Researcher: The binder covers a patch of short helices and loops on a Burkholderia transcriptional regulator, where small and hydrophobic side chains lie among positively charged ones.

The target sequence is MDLRTYLDAERGRLVKLASAISAHASDISAWANKKRPVPVPFGWPIERATAGSVTRIDLFPRDVISDVWPELAQQKEIA

The starting design, a 90-residue minibinder, is SIIKRMLESFAKVAFENIDESAETIKEKVKEQLKEDVKEVSDDDIDELVDKIMDYFSLNDVKNELEDISGDGAKILFILQFVEGIYRSVF

Structure prediction before any mutation:
Amino acid sequence: MDLRTYLDAERGRLVKLASAISAHASDISAWANKKRPVPVPFGWPIERATAGSVTRIDLFPRDVISDVWPELAQQKEIA
Amino acid sequence: SIIKRMLESFAKVAFENIDESAETIKEKVKEQLKEDVKEVSDDDIDELVDKIMDYFSLNDVKNELEDISGDGAKILFILQFVEGIYRSVF
């Protein structure tokens, strides 16, 4: 699921995720509202902290996935 | 610092008007900063507030405030939220 949907599904997820990935709540809010792109180093930490509910494929455009995680780009093509 | 004073005043005014629209909060913050911070031009205050409000999600802030007890702690959360925006934009 996308980051905005994840945060809206339960109150308190914003601050909880912020704590889990050592990011500011305002940054996660801006990422979820697509005001700024998610930095690549936060991709796996977000996926891990959300227990796979928000994946790196959900967080990043196709060209970023292809450049940084080519193994994920191939998995998406196969599925 | 001047920036710290501006953001502290921002957070207080936003808290006092938290049930208003984001547009109303923006207007009230601009008014209060122009009164409180004479060291900064009105145009620079407008630019700062406009940029911060572009990233200020009123819904995300209000949702988190529901879990915070006490006005001081609520203002501190908003201050930290706005400080985070400032660091990322400026």

How do they meet?

Modeller: Binder helix 4 lies against target R4, R11, L14, V15 and S29. Helix 5 covers the area around target A25 and S26, and helix 3 reaches the target loop carrying K35 and R36. All structures and binding effects here are computed, not measured.

Researcher: Binder D60 forms a salt bridge with target R4, hydrogen bonds to S29 and rests against L14 and S29, close to the like charge of target D8. How does D to F at position 60 rate: helpful, harmful or neutral?

Modeller: Very harmful, by the prediction. No reliable bound arrangement emerges, so the starting design remains the current lead. Phenylalanine adds bulk and can supply neither the charge nor the hydrogen bond, which probably explains the loss.

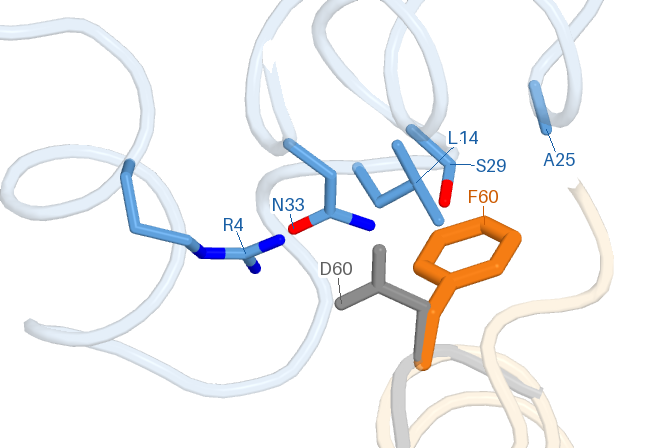
D to F at position 60, overlaid on the earlier pose, with the old side chain gray, the new one orange and target R4, L14 and S29 among the residues in blue. Only one of the repeated predictions is pictured each time, with dashes for its possible hydrogen bonds; a bond that most other predictions lack is treated as absent in the text.

Researcher: Binder E64 lies against target L14 and V15, and binder F81 against target A25, S26 and S29. Is E to F at position 64, with F to R at position 81, bad news for binding?

Modeller: Yes, predicted binding suffers badly, and the binder cannot be placed with confidence. Arginine may fit poorly on the small residues that the ring covers, but either edit could be responsible.

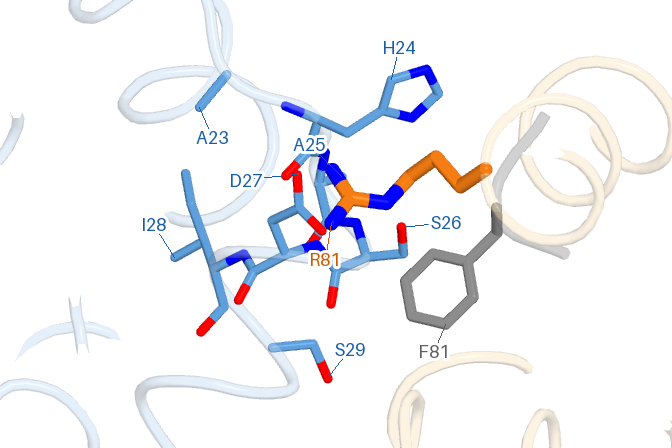
F to R at position 81, overlaid on the earlier pose near target A25, S26 and S29.

Researcher: Binder R87, in helix 5, has no lasting contact with the target. What happens to affinity with R to Q at position 87?

Modeller: Predicted affinity rises, and this design becomes the current lead. Q87 hydrogen bonds to target H24. Binder I85 also settles against target S26 with a backbone hydrogen bond, while binder D54 loses its backbone bond to target K35. A neutral amide plausibly suits the histidine, and this positively charged surface, better than arginine does.

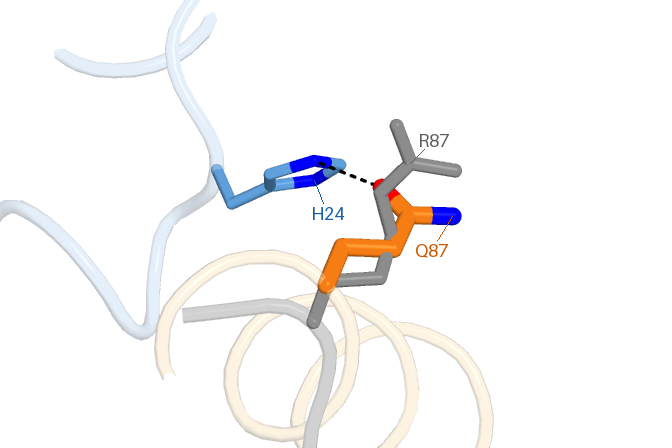
R to Q at position 87, beside target H24.

Researcher: In the current lead, binder E66 lies along target R11 and forms a salt bridge with it. Does E to L at position 66 make a stronger binder?

Modeller: Yes, it is predicted to be stronger, and the edit is carried forward. L66 gives up the salt bridge but still touches target R11. Leucine may suit the arginine's hydrocarbon stem, while neighbouring binder D67 pairs with the charge.

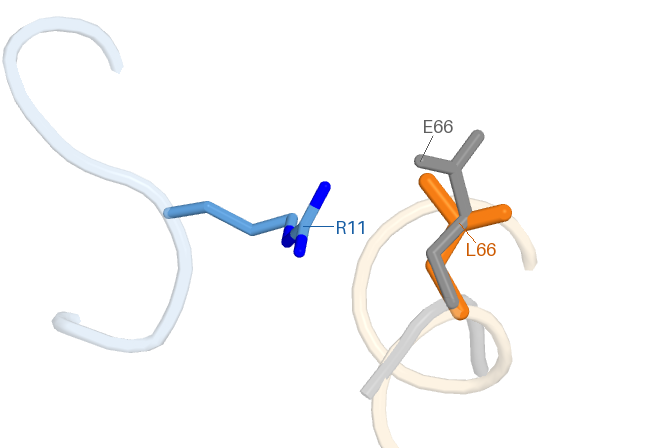
E to L at position 66, beside target R11.

Researcher: Binder D60 still contacts target R4, L14 and S29. What is your best estimate: does D to E at position 60 strengthen, weaken or preserve binding?

Modeller: It weakens binding greatly, by this estimate, leaving no dependable model of the complex. The charge is unchanged, so the likely problem is reach: an extra methylene may push the carboxylate out of position between target R4 and S29.

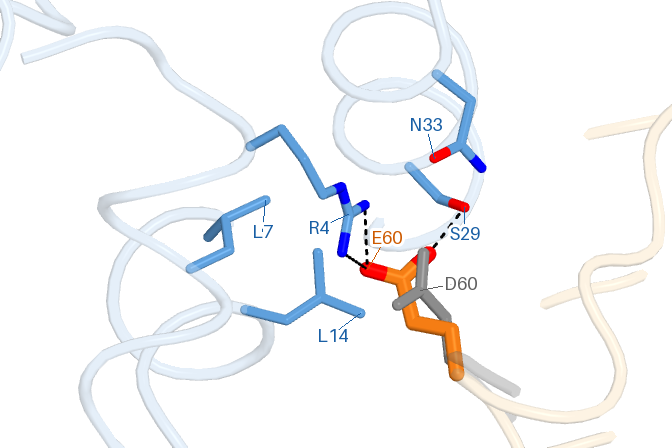
D to E at position 60, with target R4, L7, L14, S29 and N33.

Researcher: Now rate D to H at position 60 together with F to Q at position 81. Binder D60 has those same partners, and binder F81 covers target A25, S26 and S29, with a backbone hydrogen bond to S26.

Modeller: The pair hurts predicted binding severely, and no convincing placement remains. Histidine removes the negative charge facing target R4, and glutamine removes a broad nonpolar face. Both could matter, but their effects cannot be separated.

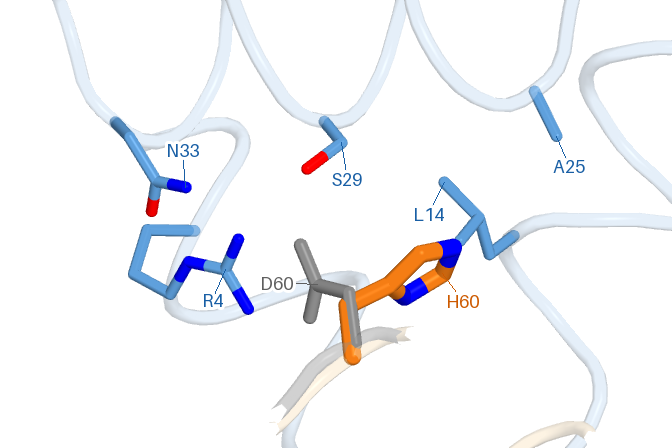
D to H at position 60, overlaid on the earlier pose near target R4, L14 and S29.

Researcher: Binder D67 touches target R11 and pairs with its charge, while binder F81 sits over target A25, S26 and S29. Frankly, is D to V at position 67, with F to L at position 81, bad news?

Modeller: Yes, modelled binding suffers greatly, and the new contacts are uncertain. Valine cannot form the salt bridge, and leucine, though hydrophobic, may cover the patch less fully than a ring. Neither edit can be blamed individually.

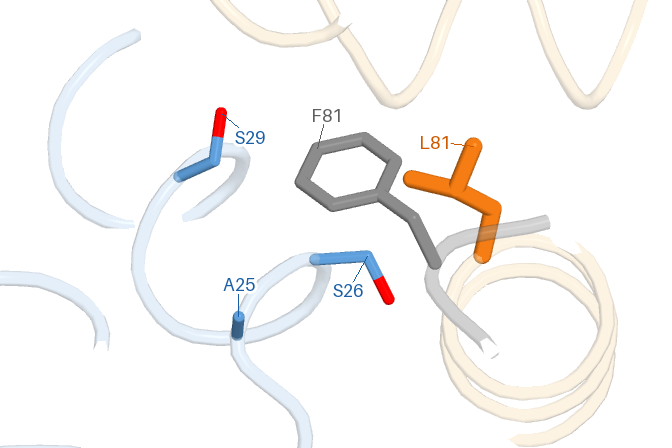
F to L at position 81, overlaid on the earlier pose near target A25, S26 and S29.

Researcher: Binder D54 now only grazes target K35, and binder Q80 has no consistent target partner. What happens to affinity with D to Q at position 54 and Q to E at position 80?

Modeller: Computed affinity rises, and both edits join the current lead. Q54 still just brushes target K35, and E80 makes no steady contact, but binder F77 gains packing against target A25. A small adjustment of helix 5 may contribute, although the edited residues' own contacts do not explain the gain.

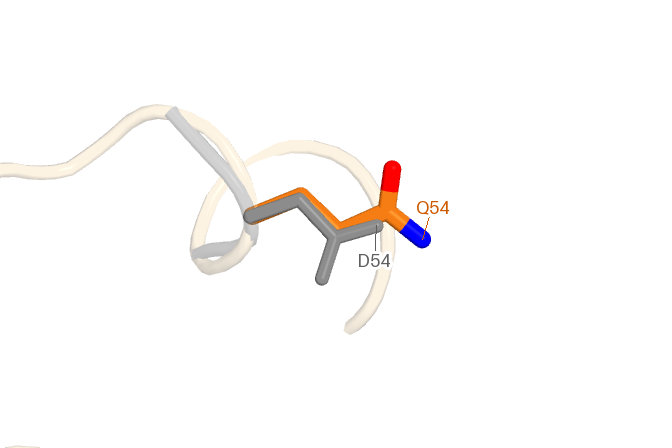
D to Q at position 54, with no target residue near enough to draw.

Researcher: On this updated background, binder D60 keeps its contacts with target R4, L14 and S29. Is the design with D to E at position 60 a stronger binder here?

Modeller: No, it is predicted to be far weaker, again without a trustworthy bound arrangement. The repeat supports the inference that this site depends on side-chain length as well as charge.

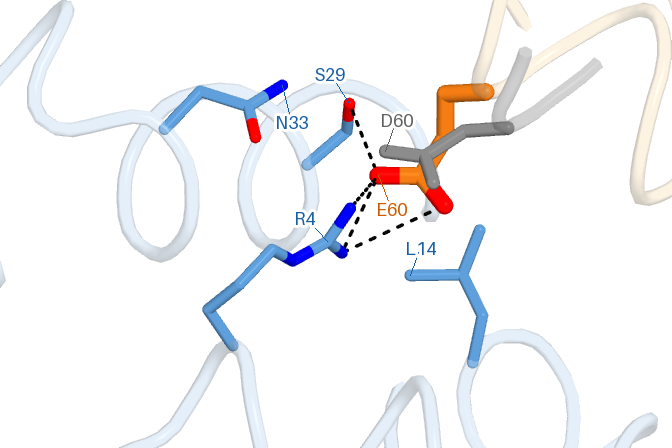
D to E at position 60, with target R4, L14, S29 and N33.

Researcher: Binder Y55 leans on target K35 and R36, and binder E64 on target L14 and V15. Would you expect Y to T at position 55, with E to L at position 64, to strengthen, weaken or preserve binding?

Modeller: The expectation is much weaker binding, with no clear position for the binder. Threonine probably cannot span those long loop side chains as tyrosine does. Leucine looks reasonable beside target L14 and V15, but its own effect is unknown.

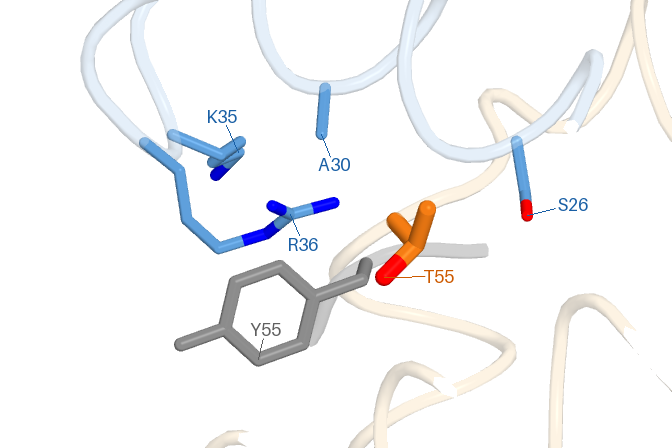
Y to T at position 55, overlaid on the earlier pose near target K35 and R36.

Researcher: Binder V29 in helix 2 and L48 in helix 3 make no regular contact with the target. Do V to A at position 29 and L to F at position 48 together help, hurt or change nothing?

Modeller: They help, according to the prediction, and both are kept. Neither new residue engages the target, so the contacts offer no explanation. One smaller and one larger side chain might improve the binder's internal packing, but that is conjecture.

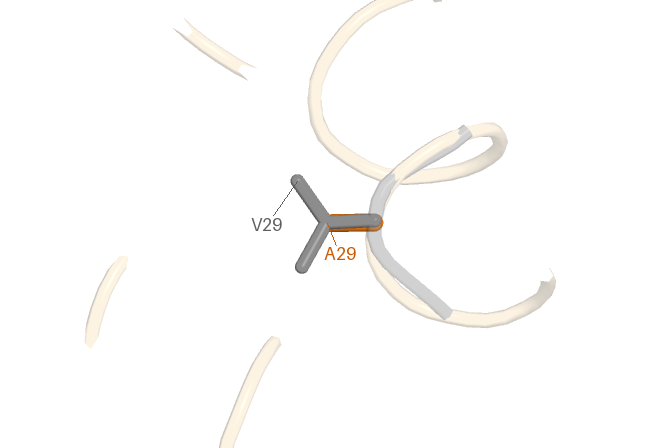
V to A at position 29, with no target residue near enough to draw.

Researcher: Binder D67 still rests against target R11 in a salt bridge. Is D to M at position 67, on its own, bad news for binding?

Modeller: Yes, predicted binding drops sharply, and no well-defined complex emerges. Methionine could lie along the arginine but cannot balance its charge. With leucine already at binder position 66, D67 is probably the acid that target R11 depends on.

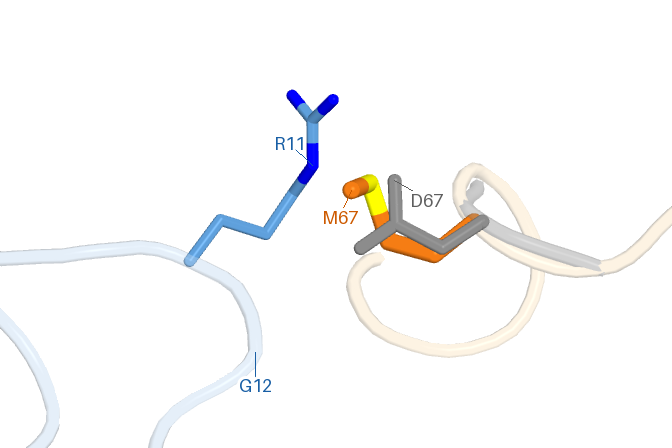
D to M at position 67, overlaid on the earlier pose near target R11 and G12.

Researcher: Binder D60 touches the hydrophobic target L14 as well as R4 and S29. What does D to L at position 60 do to affinity?

Modeller: Modelled affinity falls steeply, and the binder's placement becomes unreliable. Leucine branches much as aspartate does, but any hydrophobic contact it offers apparently cannot replace the salt bridge and hydrogen bond.

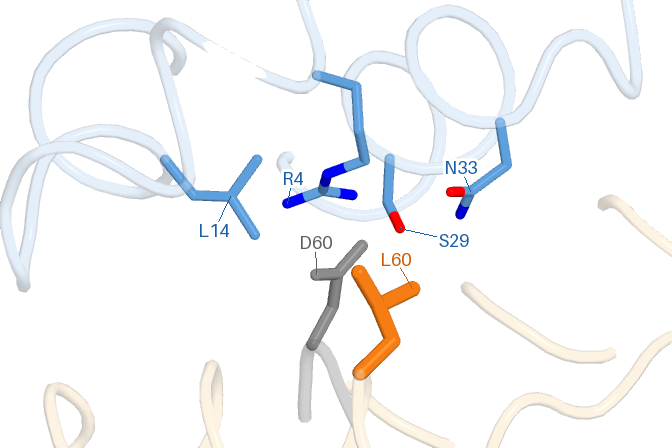
D to L at position 60, with target R4, L14, S29 and N33.

Researcher: Binder Q54 skims target K35, and binder E64 lies over target L14 and V15. Do Q to Y at position 54 and E to D at position 64 give a stronger binder?

Modeller: No, a far weaker one is predicted, and the binder shifts. Y54 has no stable target contact. D64 takes over binder D60's usual partners, target R4, L14 and S29, near the like charge of target D8. D60 leaves R4 for a salt bridge with target K35 and a backbone hydrogen bond to N33. Binder Y55 trades its packing on target K35 and R36 for a backbone bond to K35. The new aspartate may pull helix 4 out of register, though that edit is not isolated.

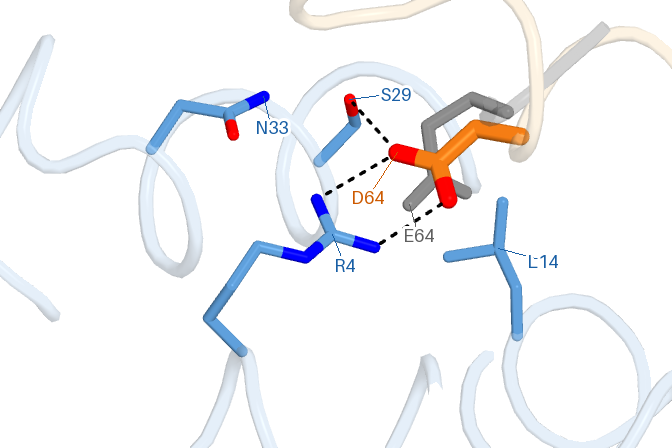
E to D at position 64, with the old binder overlaid on the new pose near target R4, L14, S29 and N33.

Researcher: Binder A14, in helix 1, has no persistent target contact. What is your estimate for A to V at position 14: stronger, weaker or preserved binding?

Modeller: Weaker, by this estimate, so alanine stays. Valine does not engage the target either, leaving the result unexplained by contacts. Its branched side chain may crowd the fold or suit the helix less well.

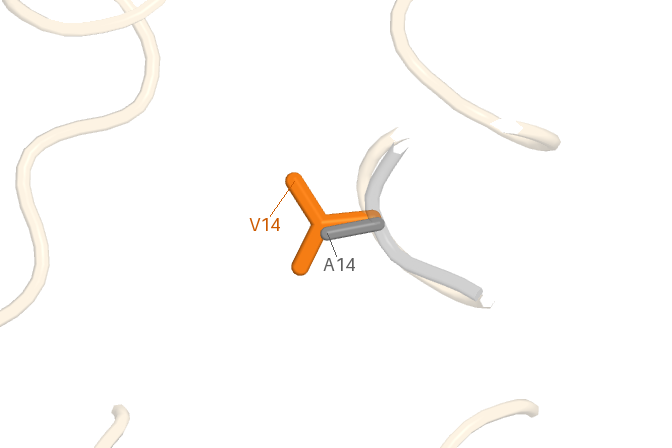
A to V at position 14, with no target residue near enough to draw.

Researcher: Binder Q87 hydrogen bonds to target H24, and binder V89 sits against target R36. How do you rate Q to D at position 87 with V to M at position 89?

Modeller: They hurt predicted binding, and the current lead stands. D87 hardly reaches target H24, M89 loses the contact with R36, and binder S88 switches its hydrogen bond from target D27 to R36. Aspartate may be too short and methionine a poorer fit, but their shares are unresolved.

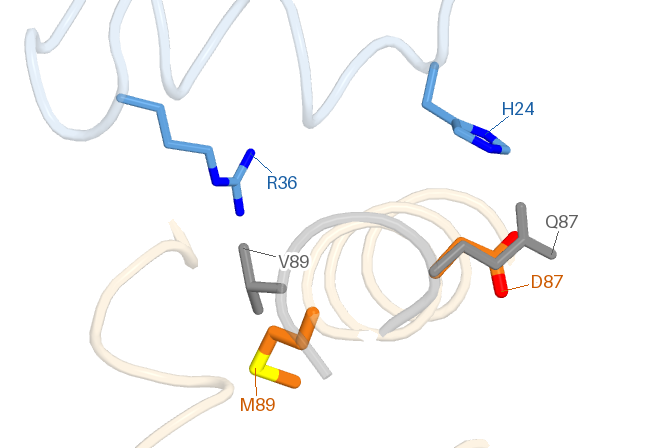
Q to D at position 87 and V to M at position 89, with target H24 and R36.

Researcher: Which design comes out best overall?

Modeller: The one combining V to A at position 29, L to F at position 48, D to Q at position 54, E to L at position 66, Q to E at position 80 and R to Q at position 87. It is predicted to bind far better than the start, with a confidently modelled interface.

Its sequence is SIIKRMLESFAKVAFENIDESAETIKEKAKEQLKEDVKEVSDDDIDEFVDKIMQYFSLNDVKNELLDISGDGAKILFILEFVEGIYQSVF

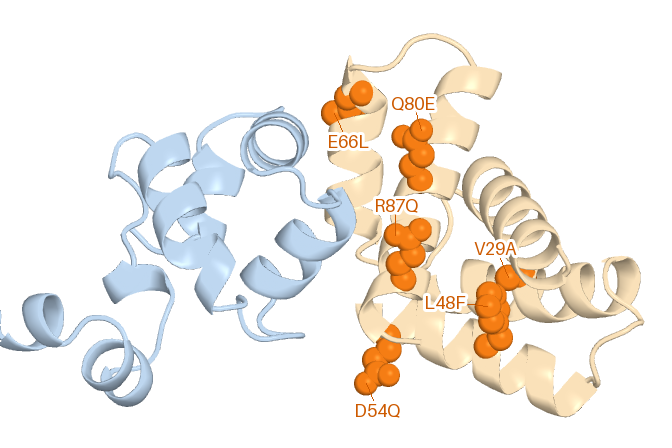
The whole final complex, with the target pale blue, the binder pale orange and side chains that differ from the start as orange spheres.

Researcher: What does this target want from a binder?

Modeller: The predictions most clearly favor well-placed acids on helix 4: aspartate at position 60 for target R4 and S29, and at position 67 for target R11. Alongside them, they favor leucine at position 66 against R11 and glutamine at position 87 for target H24.

They also favor keeping aromatic Y55 against target K35 and R36, aromatic F81 over target A25, S26 and S29, E64 across target L14 and V15, and V89 beside R36, although that evidence comes from paired edits. Positions without steady target contacts seem to matter too, with alanine preferred to valine at binder position 14. For predicted binding, avoid replacing D60, even with glutamate, or removing the charge at position 67, and be wary of an aspartate at position 64 that could compete for D60's site.